Designing a nanobody against a DUF1871 domain-containing protein

The target was a DUF1871 domain-containing protein from Bacillales: MRKELQTNLQFVDVLNEWDPFHLKNGDYDTEIADTIQAVHELNDPSKLAKRIQAIYEFSFEKIIPMNSCLKVAEELLMIKENESCSL

The starting nanobody, numbered sequentially along its chain, was: QVQLVETGGGLVQAGGSLRLSCAASGNISSFNRMGWYRQAPGKQRELVAAITDDGFPEYADSVQGRFTISRDNAKNAVYLQMNSLTPEDTAVYFCNARRVISYESGESIDYWGQGTQVTVSS

Computed backbone of the complex, before any changes:
């Protein structure tokens, strides 16, 4: 209940600080929402990284390097795992 | 070196359906993404649907729920099933394949088909 809201806020914090195309103004609101949905659907870092790359590529016609997508995917999945193992 | 050939275009009445096919001369499992773009007369080309090498599809808002992209690696082909067509779907539809050649930069190569005309009459 309150924990799910906390976790989603942590995902938003991570993704708001991530500016893979150096756009400066957080024009990623739709992509962040789609990425958060993907974090809830996927547990494998490689699959999540590919999904993140695809989400941003579709919107921007630009490809985030996979090592960057993997890094953020692993961070998001660590937050998700802390939810299930909290306390 | 890679050739993409679209088929399945044509004339259809509004509310009808068409299935586009894109056959590739190379192994499509080597492309990170394949997709369909369309260009209506006097308009910019727009991305309609894309599918990743592991099968994740995405759609433009204007076609969500009506179009379905799929790939068949064994047949080396990508398909676009188009349902509930409207005259606004009238365009030349292009198959695209994208291969990422640098993980560090995201640099990629795009391959394009010659396009197939879809015309939706009222």
């Amino acid at each position: 209940m309150r924990k799910e809201l906390q976790t989603n806020l942590q995902f938003v914090d991570v993704l708001n600080e991530w500016d893979p195309f150096h756009l400066k103004n957080g024009d990623y609101d739709t992509e962040i929402a789609d990425t958060i949905q993907a974090v809830h659907e996927l547990n494998d870092p490689s699959k999540l990284a590919k999904r993140i790359q695809a989400i941003y590529e579709f919107s921007f016609e630009k490809i985030i390097p996979m090592n960057s997508c993997l890094k953020v995917a692993e961070e998001l999945l660590m937050i998700k795992e802390n939810e299930s193992c909290s306390l | 070196q890679v050739q993409l050939v679209e088929t399945g275009g044509g004339l259809v009445q509004a509310g009808g359906s068409l299935r586009l096919s894109c056959a590739a001369s190379g192994n499509i499992s080597s492309f990170n993404r394949m997709g369909w773009y369309r260009q209506a007369p006097g308009k910019q080309r727009e991305l309609v649907a894309a599918i990743t090498d592991d099968g994740f599809p995405e759609y433009a808002d204007s076609v969500q729920g009506r179009f379905t992209i799929s790939r068949d690696n064994a047949k080396n082909a990508v398909y676009l099933q188009m349902n509930s067509l409207t005259p606004e779907d009238t365009a030349v539809y292009f198959c695209n394949a994208r291969r990422v050649i640098s993980y560090e930069s995201g640099e990629s190569i795009d391959y394009w088909g010659q396009g197939t005309q879809v015309t939706v009459s009222s």

All structures and binding effects described here are computed predictions, not experimental findings.

Trial 1. Under the E104D substitution, interaction with the target was predicted to be favoured. In the binder's CDR3, glutamate had hydrogen-bonded to target N67, whereas the shorter aspartate only grazed target P65 and N67. These contacts did not explain the gain. The variant became the parent, the design on which further substitutions were made.

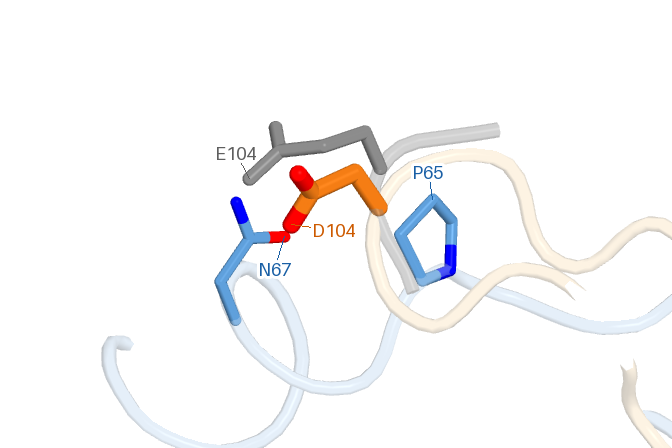
E104D beside target P65 and N67, with the old side chain gray, the new one orange and target residues blue. Here and below, any dashes link polar atoms that lie close in one sampled model; the description keeps to bonds found in a majority of the models.

Trial 2. Modelling suggested that, upon R98Y, the binder lost much of its affinity. This CDR3 arginine had formed salt bridges with target E57 and E61 and rested against target I63. The variant could not be placed reliably, probably because neutral tyrosine cannot balance two neighbouring carboxylates. The parent was kept.

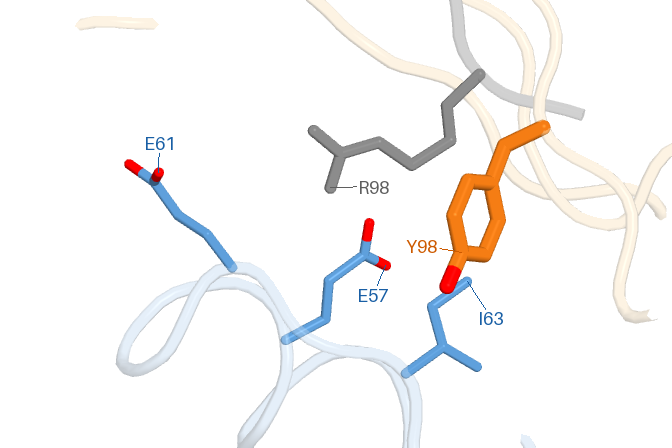
R98Y with target E57, E61 and I63.

Trial 3. Y59F was predicted to make no real difference to binding and was not adopted. With or without its hydroxyl, this CDR2 ring only brushed target F58, suggesting that the hydroxyl contributed little.

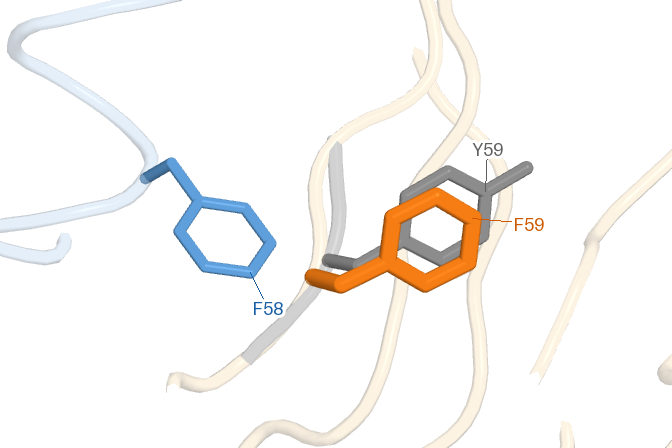
Y59F next to target F58.

Trial 4. Swapped into the parent, F56D and Y103M severely impaired predicted binding, leaving no dependable pose. F56 in CDR2 had covered target R51, A54 and I55, a helical patch likely to suit a ring better than a small charged group. Y103 in CDR3 had lain against target M66 and shared a backbone hydrogen bond with it. Either substitution could have been responsible, and both were dropped.

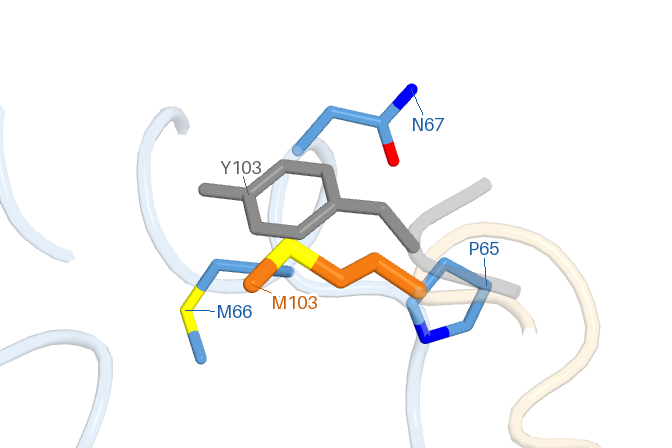
Y103M laid onto the parent's pose, with target P65, M66 and N67.

Trial 5. The variant with R98T and Y103F was set against the parent, and its computed binding was far inferior. No trustworthy complex emerged. Phenylalanine could in principle preserve the packing and backbone bond to target M66, whereas threonine cannot form salt bridges with target E57 and E61. Given trial 2, losing the arginine was the likelier cause.

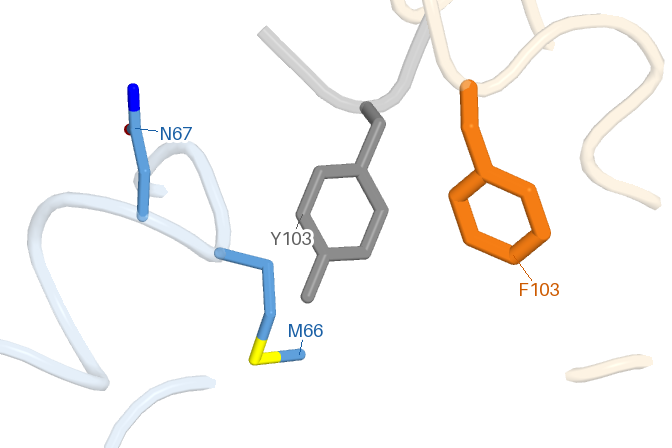
Y103F laid onto the parent's pose, with target M66 and N67.

Trial 6. With D53T and D104S together, the modelled interaction was strongly disfavoured, and the binder's placement became uncertain. D53 in CDR2 had formed a salt bridge with target K50, while D104 had only skimmed target P65 and N67. Removing the charge opposite the lysine was a plausible cause, though not tested alone. The parent stood.

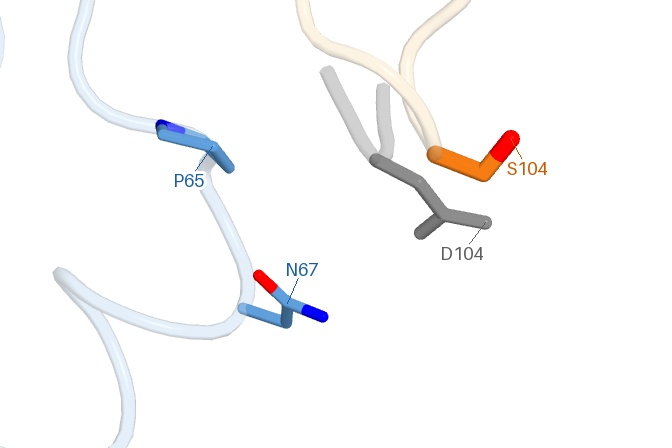
D104S superimposed on the parent's pose, near target P65 and N67.

Trial 7. Modelling suggested that, upon E58Q, the binder gained affinity. The CDR2 glutamate had leaned on target F58. Glutamine kept that contact, packed against target A54 and hydrogen-bonded to its backbone, while binder D54 settled against target K50. An amide can donate a hydrogen bond to a backbone carbonyl and a carboxylate cannot, which may explain the gain. This variant became the parent.

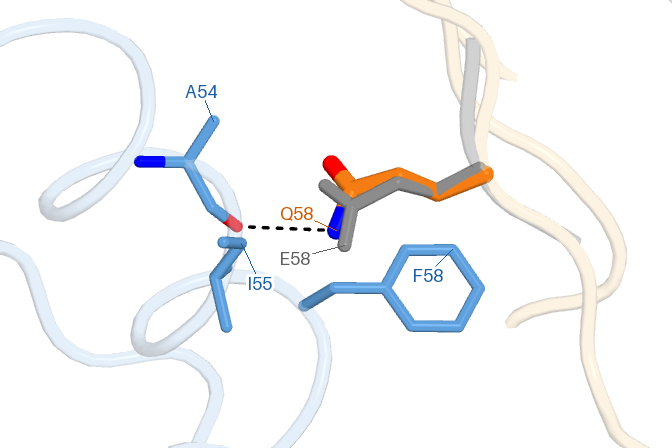
E58Q with target A54, I55 and F58.

Trial 8. D54Q with G106E was predicted to impair binding, and neither was kept. In CDR3, E106 gained packing against target P65. In CDR2, however, Q54 scarcely reached target K50, and its neighbour D53 lost the salt bridge to that lysine. The losses around the lysine may have outweighed the new contact.

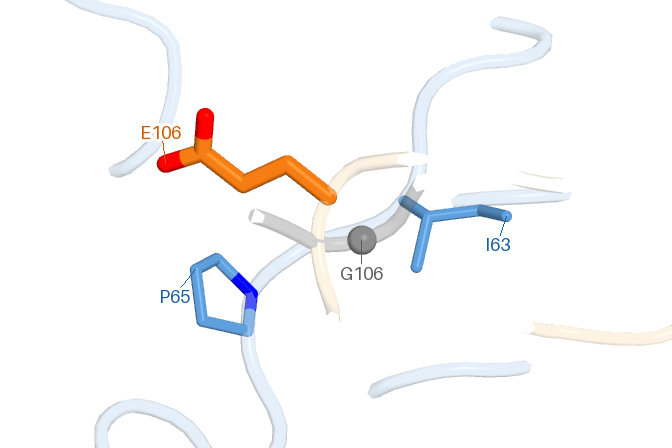
G106E near target I63 and P65.

Trial 9. Introduced into the parent, R33I and R98M sharply weakened predicted binding, and no reliable arrangement was found. Both binder arginines, R33 in CDR1 and R98 in CDR3, had formed salt bridges with target E57 and E61. Hydrophobic replacements presumably left this acidic patch without compensating charge.

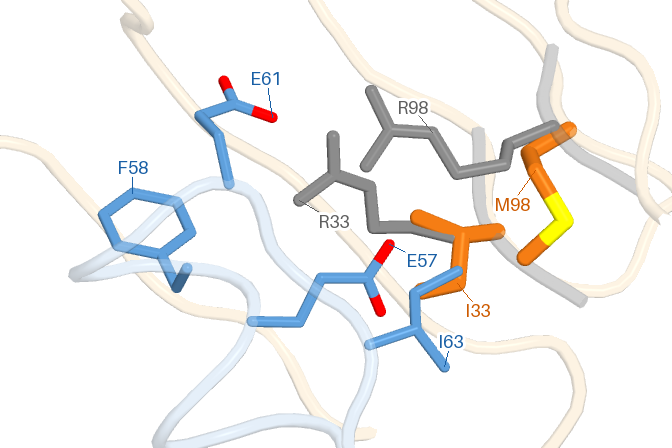
R33I and R98M laid onto the parent's pose, with target E57, F58, E61 and I63.

Trial 10. The R33K variant was compared with the parent, and its modelled binding was far inferior. Lysine kept the salt bridge to target E57 but lost the packing there and the bridge to target E61. The binder's framework Y37 also lost its hydrogen bond and packing with E61, and binder D54 loosened from target K50. Charge alone thus seemed insufficient: arginine's broad guanidinium group may organise the surrounding contacts.

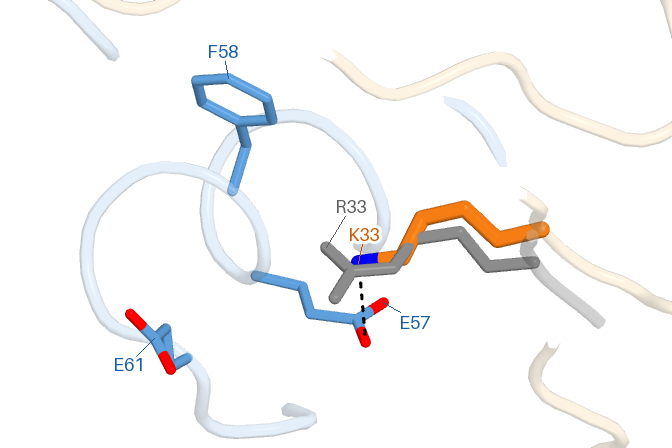
R33K facing target E57, F58 and E61.

Trial 11. Under S105T, interaction with the target was predicted to be essentially unaffected. Serine and threonine alike made only glancing contact from CDR3 with target I63 and P65, so the added methyl apparently found little to engage. Serine stayed.

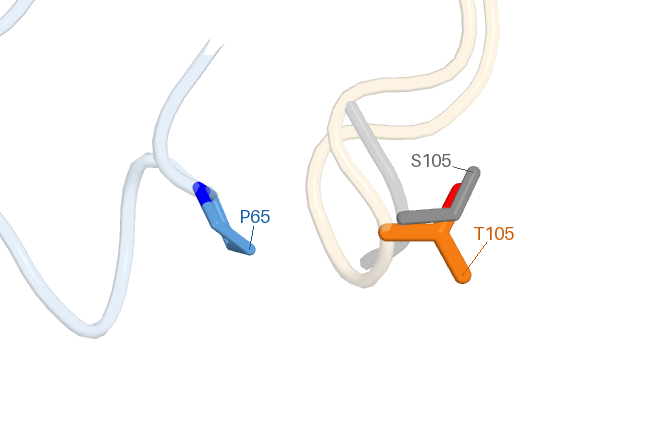
S105T beside target P65.

Trial 12. Modelling suggested that, upon F56M, the binder suffered a large loss of affinity. Phenylalanine had spanned target R51, A54 and I55, but methionine packed only against R51. A flat, rigid ring probably covered this helix face better than a flexible chain, although both are hydrophobic. The parent was retained.

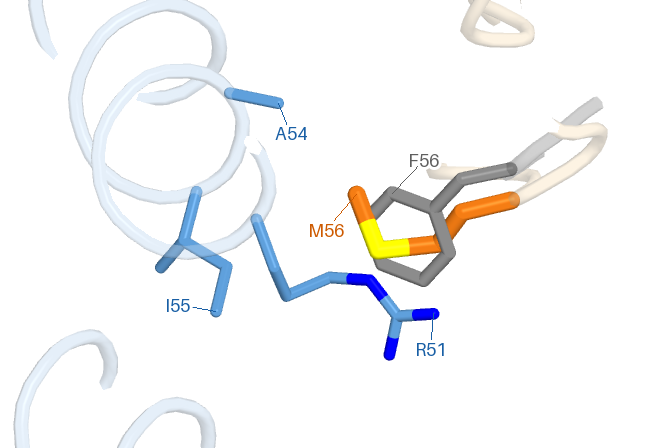
F56M with target R51, A54 and I55.

Trial 13. V100H with G106P was predicted to improve binding. In CDR3, histidine kept valine's packing on target I63, added packing on target Q53, and hydrogen-bonded to target Q53 and E57. Proline rested on target P65, where glycine had only grazed I63, and may have stiffened the loop. Binder Y103 gained a backbone hydrogen bond with target N67, although binder R33 lost its salt bridge to target E57 and binder D54 its packing on target K50. Neither substitution could be credited alone, and both entered the parent.

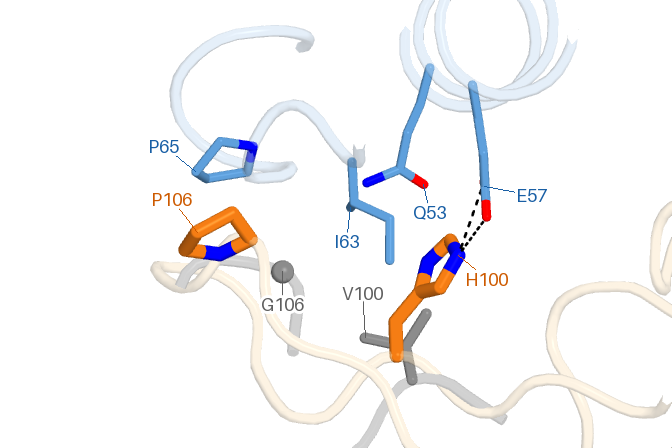
V100H and G106P with target Q53, E57, I63 and P65.

Trial 14. Swapped into the parent, H100I and S105T hardly altered predicted binding and were not kept. Isoleucine held on to target I63 but gave up histidine's hydrogen bonds, while T105 remained peripheral. Binder R33 regained its bridge to target E57, and binder P106 reached target I63, perhaps in compensation. Histidine's polar contacts therefore appeared replaceable.

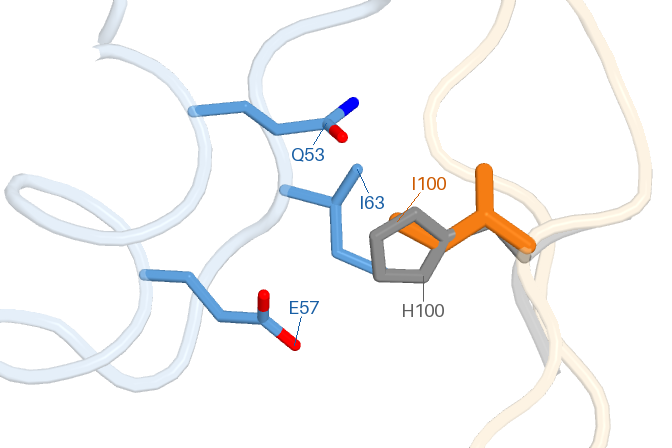
H100I with target Q53, E57 and I63.

Trial 15. The variant with A50Y and Y103F was set against the parent, and its computed binding was inferior. F103 preserved tyrosine's contacts with target M66 and N67, and Y50 in CDR2 still met target F58. However, target E61 lost its salt bridges with binder R33 and R98 and its packing with binder Y37, as R33 gained contacts with target A54 and E57. Crowding by the bulky Y50 was a reasonable, unproven explanation.

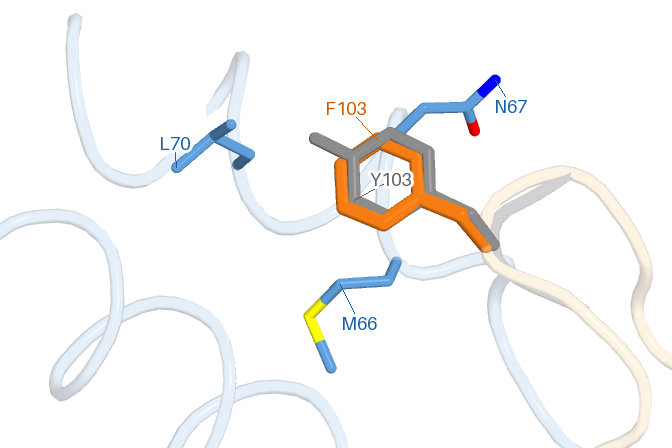
Y103F beside target M66, N67 and L70.

Trial 16. Under D53W and F56Q, the interaction was predicted to be strongly disfavoured. Tryptophan replaced the salt bridge to target K50 with packing alone. Glutamine touched target R51 but lost the ring's contact with target A54, and binder Q58 also ceased to pack there. Both charge pairing and helix coverage probably suffered, and the pair was discarded.

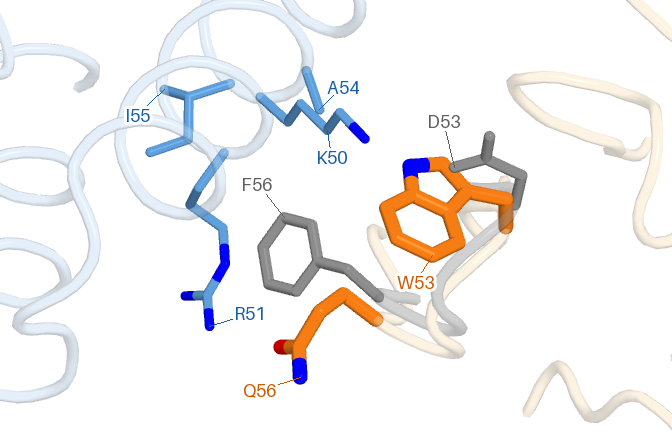
D53W and F56Q with target K50, R51, A54 and I55.

Trial 17. Modelling suggested that, upon D54N, the binder retained its affinity. Both side chains lay at the fringe of target K50, so this charge seemed dispensable while binder D53 supplied the salt bridge. The parent was unchanged.

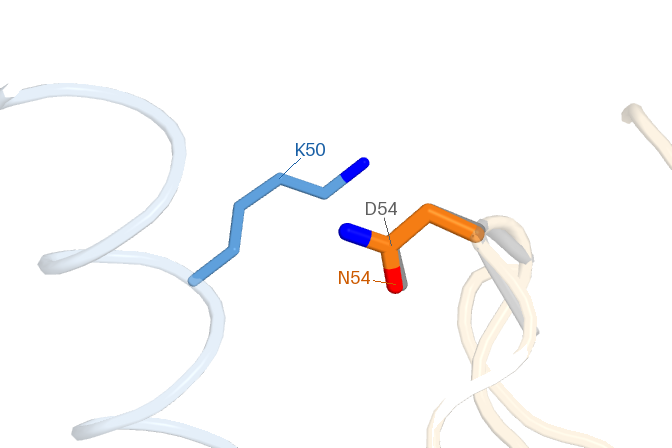
D54N near target K50.

Trial 18. S105T, tried alone in the current parent, was predicted to make no appreciable difference to binding. Serine had brushed target I63 and P65, and threonine brushed only P65, as might be expected at the interface's edge. It was not carried forward.

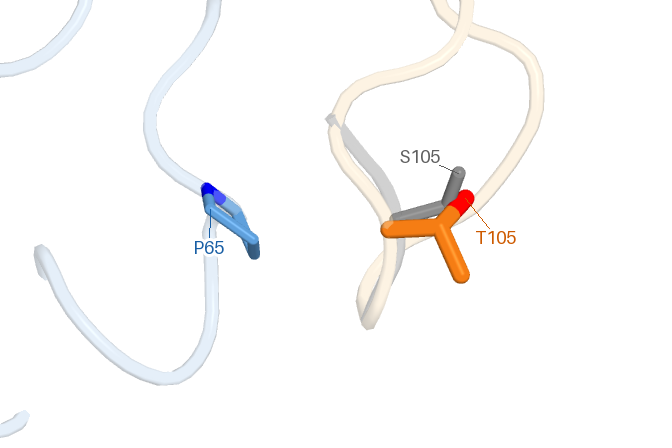
S105T with target P65.

Trial 19. Placed in the parent, S105G and S108N left modelled binding about the same and were not adopted. In CDR3, G105 stayed marginal, N108 packed against target I63, and D104 gained packing and a hydrogen bond to the backbone of target N67. Meanwhile, binder H100 lost its contacts with target Q53, and binder Y103 its backbone bond to N67. Gains and losses apparently cancelled.

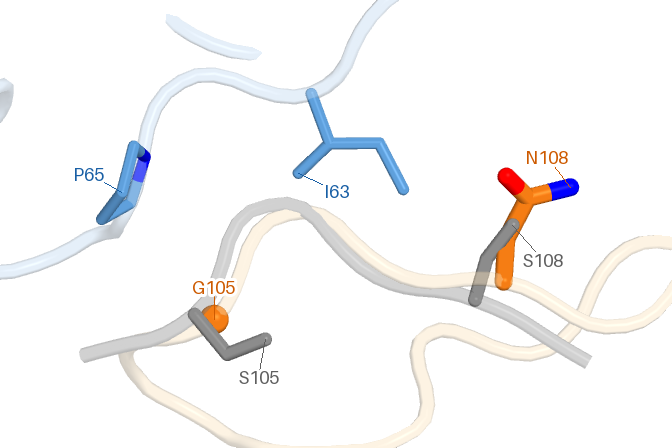
S105G and S108N with target I63 and P65.

The best design came from trial 13 and carried E58Q, V100H, E104D and G106P. It had a confidently modelled interface and was predicted to bind far better than the starting nanobody.

Its sequence was: QVQLVETGGGLVQAGGSLRLSCAASGNISSFNRMGWYRQAPGKQRELVAAITDDGFPQYADSVQGRFTISRDNAKNAVYLQMNSLTPEDTAVYFCNARRHISYDSPESIDYWGQGTQVTVSS

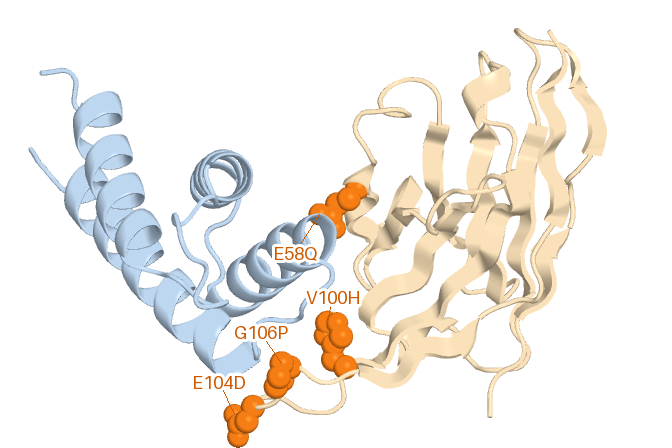
The final complex, with the target pale blue, the binder pale orange and side chains that differ from the start as orange spheres.

Overall, the predictions favoured arginines at binder positions 33 and 98 facing target E57 and E61, supported by binder Y37. Along the target helix from K50 to F58, they favoured a CDR2 with an acid at 53, an aromatic ring at 56, a hydrogen-bond-donating amide at 58 and probably a small residue at 50, which joined framework L47 against target F58. The evidence for positions 50 and 53 came only from paired substitutions.

In CDR3, the predictions favoured histidine or isoleucine at 100 against target I63, together with proline at 106 against target P65, and aspartate over glutamate at 104. Binder Y103 supplied packing and backbone hydrogen bonds to target M66 and N67, while binder positions 54, 59 and 105 tolerated conservative changes. The predictions argued against replacing either arginine (even with lysine at 33), removing the ring at 56, or disturbing the salt bridges to target K50 and E61.